The surface covered by the binder was mostly helical, edged by loops, and offered a mixture of nonpolar and polar side chains. It belonged to a DivIVA domain-containing protein from Saccharothrix.

Target sequence: MSFTSHAGKVRDPTLPHAHRVSALKSCVQLYHPLGFQETLEFLRTTAGRFERDENALLAALEVLEQSRAAWQAAVAEYAERRRAEKRAGSRVPREPNPYRPTRWYG

The binder was a nanobody of 124 residues, with three variable loops, CDR1 to CDR3, on a supporting framework.

Starting design: QVKLEESGGGLVQAGGSLRLSCAASERIDGPYAMAWFRQAPGAEREFVAVIFWSTGRTYYADSVKGRFTISRDNAKVTVYLQMNNLKREDTAVYFCAVLVFGPGGYYGGIDHYWGQGTQVTVSS

In silico complex, binder last:
């Protein structure tokens, strides 16, 4: 199931809160920039107790979504820069990939 | 490194109002959010409100919804918290936070910074 499908469940007020929280954790399994547990702790620290508070849950999801969107944009920008460098004859990147921890982006 | 400076705290009677401000020391490249948290004596820090800069979307803890309003200065990296109809349970140190979403280096595109806090005391 996709990130956006799980995010839809987080936003669905007809679901029990516990199911909505499980859907947030599924979003984190699909995108965990700090690692699974560390990303969950970051969300608790910055958006509050999403296990108990609906508004904290929605804020946590938006934190995660904003991070994911920024990551996707950076990946796209890096890919475009790489294409331009290769067209100019450079086979070695002039700058490193801005996203390095590959074990968290599987 | 972004520094956050909170101001506007103080002593106020129950039913009164205060306006908190938090200014960042520099421009923030990329998308970000700013938030308020609070910590009462002997309690864990709790979420109060957040505003997401790119969308303008806001979220509030249930305990403050309808009484507190988070807002921003579009020209600066500055966030406000208008606190109305204050109650004794609102007494806490209020912390400003900024969440930076971007390719910001070695943390996978997310980072956060905290202010030092400002005291709000509500007397009965």
């Amino acid at each position: 199931m996709s990130f956006t499908s799980h995010a839809g469940k987080v936003r669905d007020p007809t679901l029990p809160h516990a199911h909505r929280v499980s859907a947030l954790k599924s979003c984190v399994q699909l995108y965990h920039p700090l690692g699974f547990q560390e990303t969950l702790e970051f969300l608790r620290t910055t958006a509050g107790r999403f296990e108990r508070d609906e508004n904290a849950l929605l804020a946590a999801l938006e934190v995660l979504e904003q991070s994911r969107a920024a990551w996707q944009a950076a990946v796209a920008e890096y890919a475009e820069r790489r294409r331009a460098e290769k067209r100019a004859g450079s086979r070695v990147p002039r700058e490193p990939n801005p996203y390095r921890p590959t074990r968290w982006y599987g | 490194q972004v520094k956050l400076e909170e101001s506007g705290g103080g002593l106020v009677q129950a039913g009164g109002s205060l306006r908190l401000s938090c200014a960042a020391s520099e421009r923030i490249d990329g998308p970000y959010a700013m938030a308020w948290f609070r910590q009462a004596p002997g309690a864990e820090r709790e979420f109060v409100a957040v505003i997401f800069w790119s969308t303008g979307r806001t979220y509030y803890a249930d305990s403050v919804k309808g009484r507190f309003t988070i807002s921003r200065d579009n020209a600066k990296v500055t966030v406000y918290l208008q606190m109305n109809n204050l109650k004794r349970e609102d007494t806490a140190v209020y912390f400003c936070a900024v969440l930076v979403f971007g390719p910001g280096g070695y943390y996978g595109g997310i980072d956060h910074y905290w202010g030092q806090g400002t005291q709000v005391t509500v007397s009965s």

Residues were numbered sequentially along each chain, not by an antibody scheme. All structures and binding effects were computed rather than measured. Each round altered the working design, the best one found up to then.

The first round introduced G109F in CDR3, and this form was predicted to perform far better against the target than the starting design. Glycine had only grazed the target's Ser67 and Tyr99. Phenylalanine packed against target residues Ala70, Trp71 and Ala74 and made a backbone hydrogen bond with Ser67. The ring probably buried a nonpolar patch that glycine had left uncovered. The change was kept.

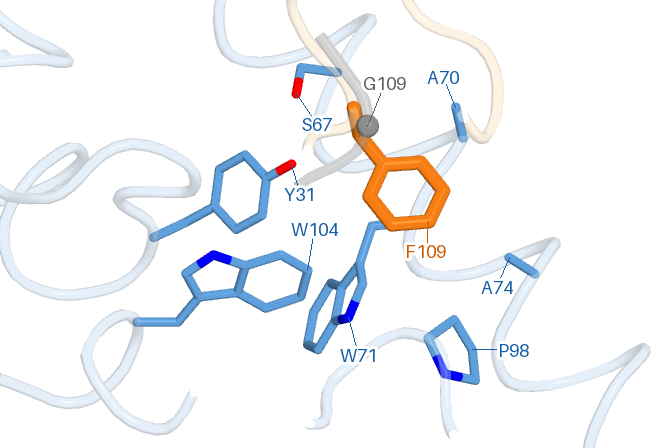
G109F is shown with the old residue in gray, the new in orange, and target residues including Ser67, Ala70, Trp71 and Ala74 in blue. These views use one predicted model apiece and draw its polar contacts as dashes; only those that persist from model to model count as bonds in the text.

Binding was next evaluated for G102V, also in CDR3, which neither helped nor hurt in the prediction. Valine, like glycine, only brushed the target's Ala70, so its extra bulk apparently found little to cover. Contacts elsewhere were both gained and lost, and glycine stayed.

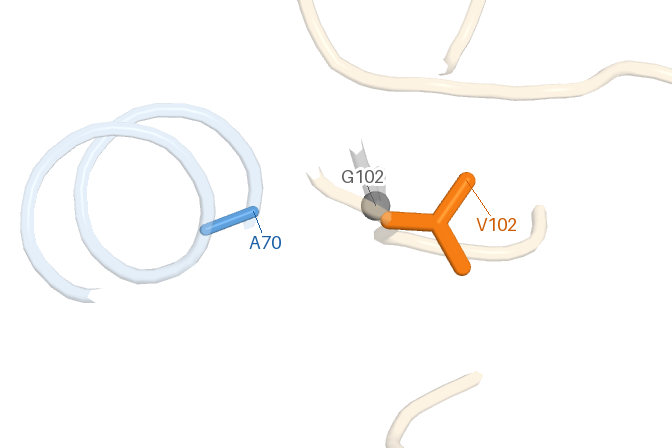
G102V is shown beside the target's Ala70.

The affinity of the F52Y variant was estimated to be far lower than that of the working design. In CDR2, Phe52 had rested on the target's Glu62, Val63 and Gln66, whereas the variant could not be placed reliably. Tyrosine adds only a hydroxyl, which suggested that the site lacked room or a partner for that polar group. The change was dropped.

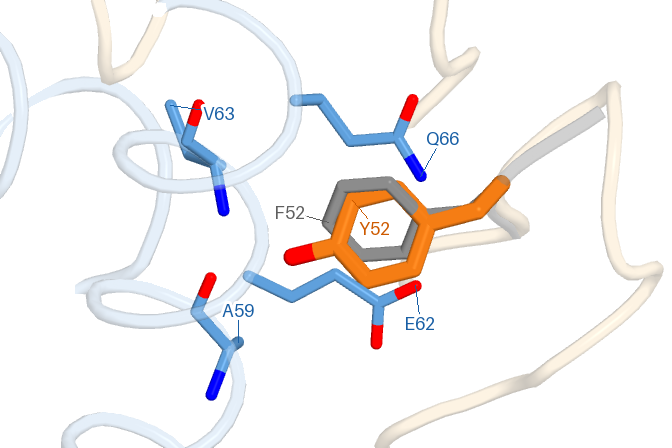
F52Y is overlaid on the earlier pose near target Glu62, Val63 and Gln66.

When F52I was put into the binder, predicted affinity fell sharply. Isoleucine still reached the target's Glu62 and Gln66 but lost Val63, and new contacts elsewhere did not compensate. Nonpolar character alone seemed insufficient without the reach and flat shape of the ring. Phenylalanine remained.

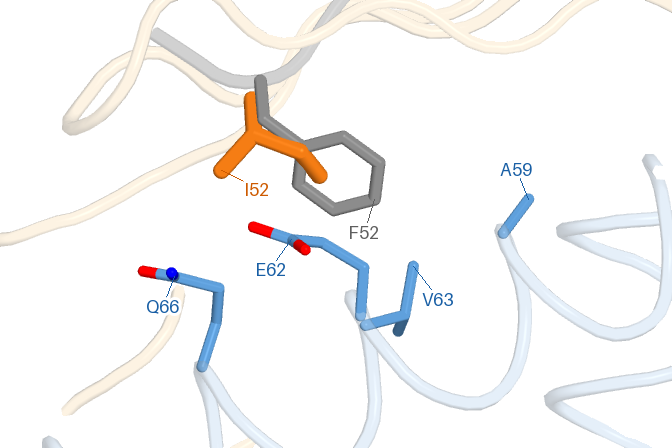
F52I is shown with target Glu62, Val63 and Gln66.

In the presence of Y107R, in CDR3, modelled binding appeared essentially unaffected. Tyrosine had made no lasting contact, and arginine merely skimmed the target's Leu34. A position this loosely engaged could apparently accept a charge, but the change was not adopted.

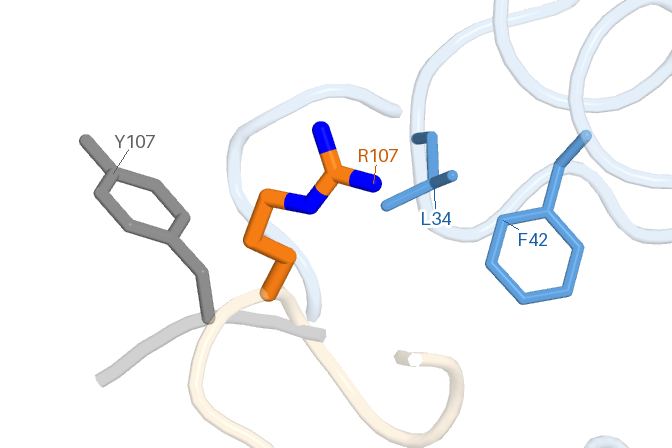
Y107R is shown in the new pose with target Leu34 and Phe42.

For I110T, the prediction was that binding deteriorated greatly. Ile110 of CDR3 had nestled among the target's Pro33, Leu34, Phe42, Val63 and Ser67. The smaller, more polar threonine retained only Phe42, while the binder's neighboring Phe109 lost its hydrogen bond and some packing. This largely hydrophobic site was probably left underfilled, and isoleucine was retained.

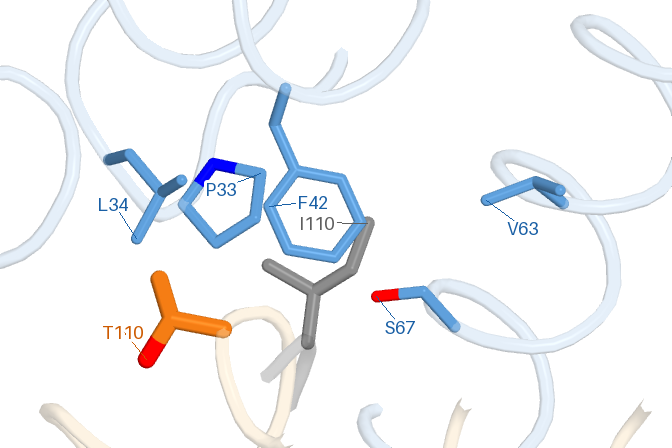
I110T is shown among target Pro33, Leu34, Phe42, Val63 and Ser67.

The form combining Y59Q in CDR2 with L99V and Y106F in CDR3 was predicted to perform far worse than the working design. The binder's Tyr59 had lain against target Leu58, Ala59 and Glu62, hydrogen bonding to the last. Its Leu99 had touched target Thr46, and its Tyr106 had hydrogen bonded to target Arg100. No dependable pose emerged to show which loss mattered, and all three changes were discarded.

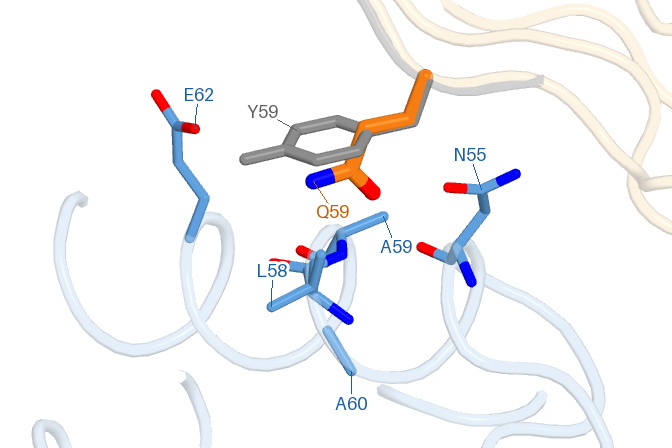
Y59Q is overlaid on the earlier pose near target Leu58, Ala59 and Glu62.

Round eight evaluated P31L, Y59R and Y107K, which together hurt computed binding severely and were rejected. The variant had no convincing placement. The binder's Pro31, in CDR1, and Tyr107 had scarcely met the target, so losing the well-packed ring of Tyr59 was a plausible cause, though it was not isolated.

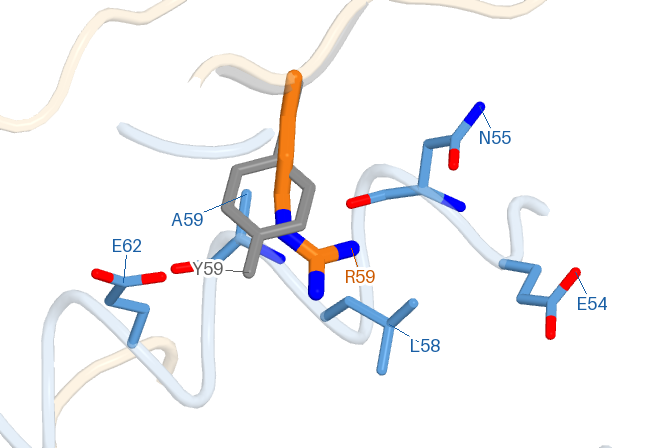
Y59R is overlaid on the earlier pose near target Asn55, Leu58, Ala59 and Glu62.

The Y106I variant's affinity was estimated to be close to that of the working design. Isoleucine gave up the hydrogen bond and packing with target Arg100, while the binder's Tyr107 picked up target Leu34. The lost interaction seemed either dispensable or offset, and the working design stood.

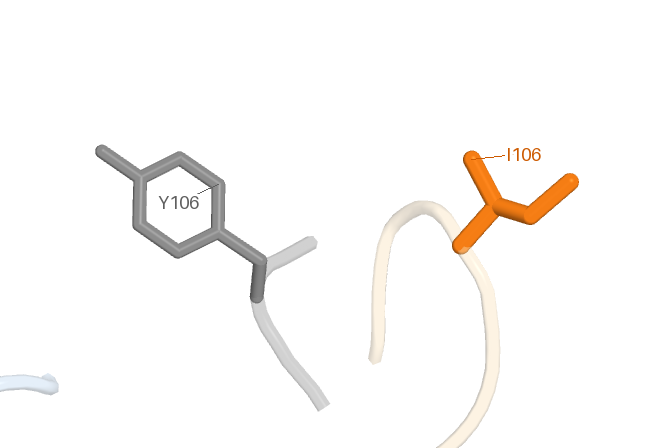
Y106I is shown in the new pose, with no target residue close enough to draw.

When R57L, Y59T and D111L went in together, predicted affinity dropped steeply. Arg57 of CDR2 had formed a salt bridge with target Glu62, whereas Asp111 of CDR3 had only grazed target Phe42. The variant could not be positioned with confidence and was set aside. Removing two polar partners of that glutamate, binder Arg57 and Tyr59, offered one possible explanation.

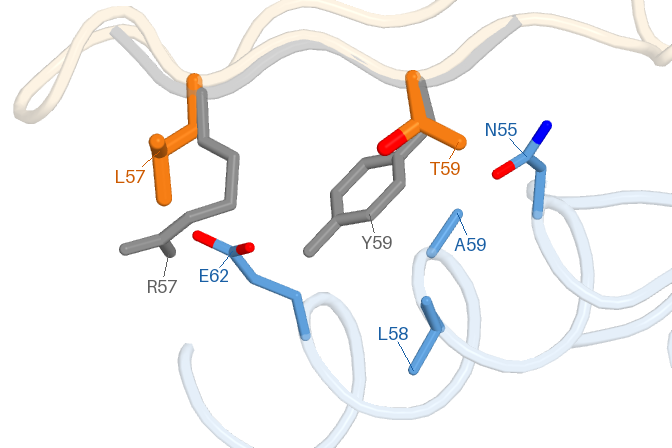
Y59T and R57L are overlaid on the earlier pose near target Leu58, Ala59 and Glu62.

With F101T, F109M and I110V present, modelled binding appeared greatly diminished. Phe101 of CDR3 had covered the target's Val63, Gln66 and Ser67, adjoining the surface held by binder Phe109 and Ile110. The changes removed two rings and shortened the isoleucine, probably sacrificing too much packing at once. No reliable complex resulted, and none was kept.

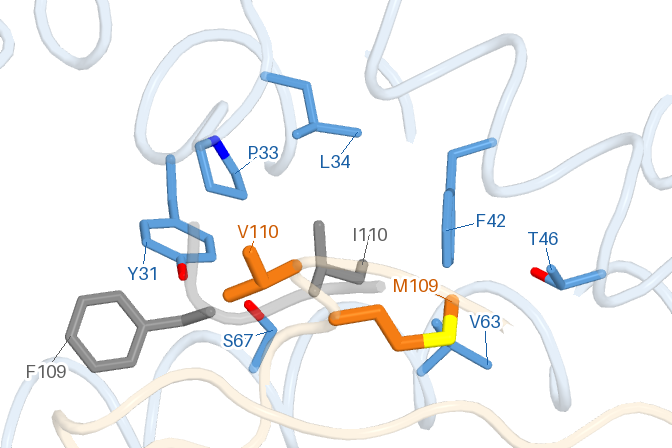
F109M and I110V are overlaid on the earlier pose near target Leu34, Phe42, Val63 and Ser67.

The computed verdict on F109E alone was a large deterioration in binding. The ring that had covered target Ala70, Trp71 and Ala74 was gone, and the pose became uncertain. A carboxylate is costly to strip of water and presumably suited this nonpolar patch poorly. Phenylalanine stayed.

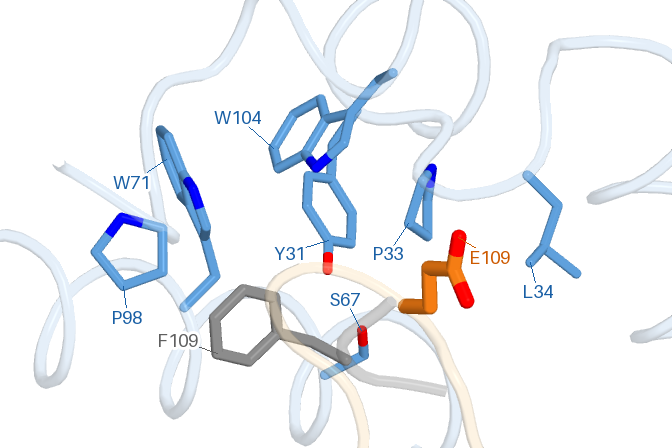
F109E is shown with target residues including Ser67, Trp71 and Trp104.

The H112R form was predicted to perform better than the working design. Near the end of CDR3, histidine had packed only against target Phe42. Arginine preserved that contact, added packing on target Thr45, and hydrogen bonded to both Thr45 and Thr46. Its length and multiple hydrogen-bond donors seemed well matched to the paired threonines. H112R joined G109F in the working design.

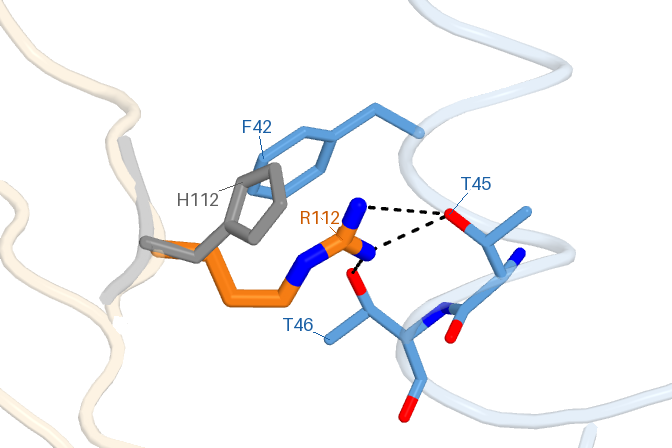
H112R is shown with target Phe42, Thr45 and Thr46.

Binding was then evaluated for P31T, F109E and R112I, which hurt it badly in the prediction. The pose shifted. Threonine, like proline, hardly met the target; glutamate held none of the ring's contacts; and isoleucine kept target Phe42 but lost the bonds to Thr45 and Thr46. F109E had been damaging alone and might have sufficed here. The set was rejected.

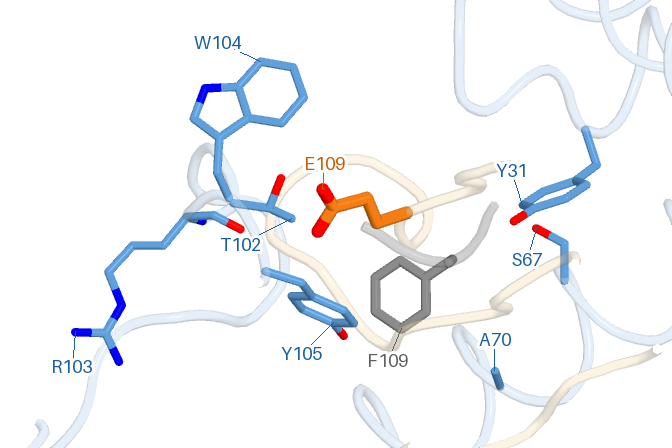
F109E is shown with target residues including Ser67, Ala70 and Trp104.

A variant carrying G102I, P103V and F109M had an estimated affinity far below that of the working design. The binder's Gly102 had made little contact, but its Pro103 had leaned on target Tyr99, and its Phe109 by then reached target Tyr99 and Trp104 as well as the helical patch. Without a trustworthy pose, lost packing could not be separated from altered loop shape. These changes were also dropped.

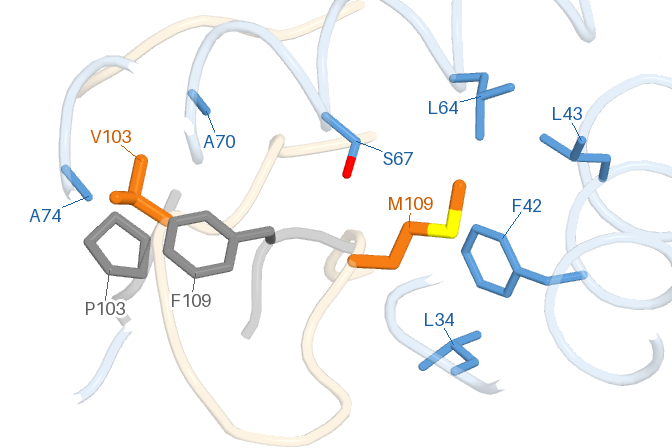
F109M and P103V are shown with target residues including Phe42, Ser67, Ala70 and Ala74.

When R57N, G108H and D111Y were introduced, predicted affinity rose. Asparagine replaced the salt bridge to target Glu62 with a hydrogen bond. In CDR3, histidine packed on target Leu34 where glycine had made only glancing contacts, and tyrosine, like aspartate, just brushed target Phe42. The binder's Tyr107 moved from Leu34 to the target's Pro98 and Tyr99, while framework hydrogen bonds to target Asn55 disappeared. Wider coverage of the target's loops may have helped, but no single change could be credited. All three were carried forward.

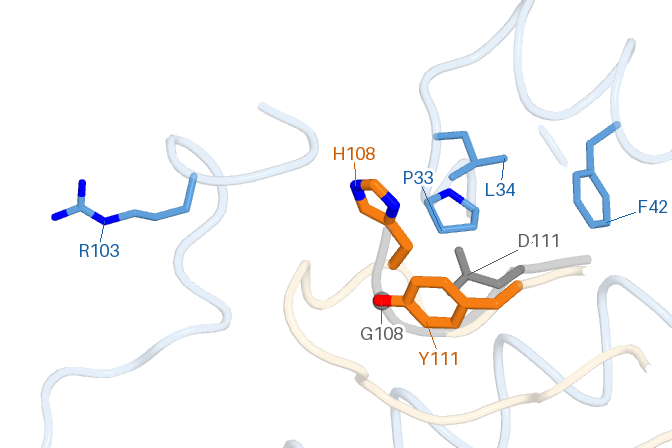
G108H and D111Y are shown with target Pro33, Leu34, Phe42 and Arg103.

In the presence of F101S, modelled binding appeared much weaker. Serine was probably too small and polar to replace a ring spanning target Val63, Gln66 and Ser67, and the variant found no secure pose. Phenylalanine was retained.

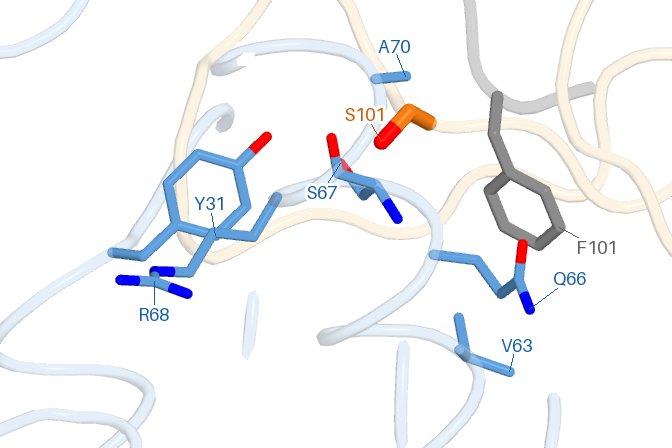
F101S is overlaid on the earlier pose near target Val63, Gln66 and Ser67.

For I110K, the predicted result was a steep decline in binding. Isoleucine had contacted target Leu34, Phe42, Val63 and Ser67, whereas lysine made no stable contact. As with threonine, the site seemed to disfavor a polar replacement, and the change was discarded.

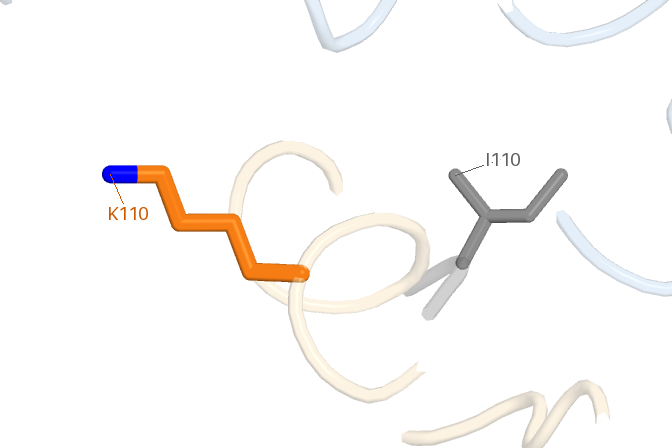
I110K is shown in the new pose, with no target residue close enough to draw.

The best design overall carried R57N, G108H, G109F, D111Y and H112R. It had a confidently modelled interface and was predicted to bind far better than the start.

Final design: QVKLEESGGGLVQAGGSLRLSCAASERIDGPYAMAWFRQAPGAEREFVAVIFWSTGNTYYADSVKGRFTISRDNAKVTVYLQMNNLKREDTAVYFCAVLVFGPGGYYHFIYRYWGQGTQVTVSS

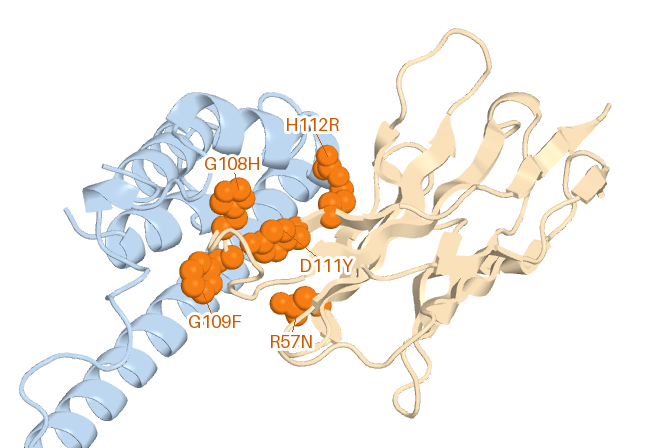
The final complex is shown with the target in pale blue, the binder in pale orange, and side chains differing from the start as orange spheres.

The predictions favored a binder with a closely fitted nonpolar core: phenylalanines at positions 52 and 101 over the target's Val63 and Gln66, another at 109 against target Ala70, Trp71 and Ala74, and isoleucine at 110 between target Leu34, Phe42 and Val63. Around that core they favored hydrogen-bond donors, especially arginine at 112 for the target's Thr45 and Thr46. Binder Tyr59 and a polar residue at 57 appeared suited to target Glu62, as did His108 to target Leu34, although that evidence came only from combined changes.

Binder positions 102, 106 and 107 each tolerated a single substitution without predicted gain. The changes to avoid, according to the predictions, were small polar or charged residues at 101, 109 and 110, and either a hydroxyl on the ring at 52 or a branched side chain in its place.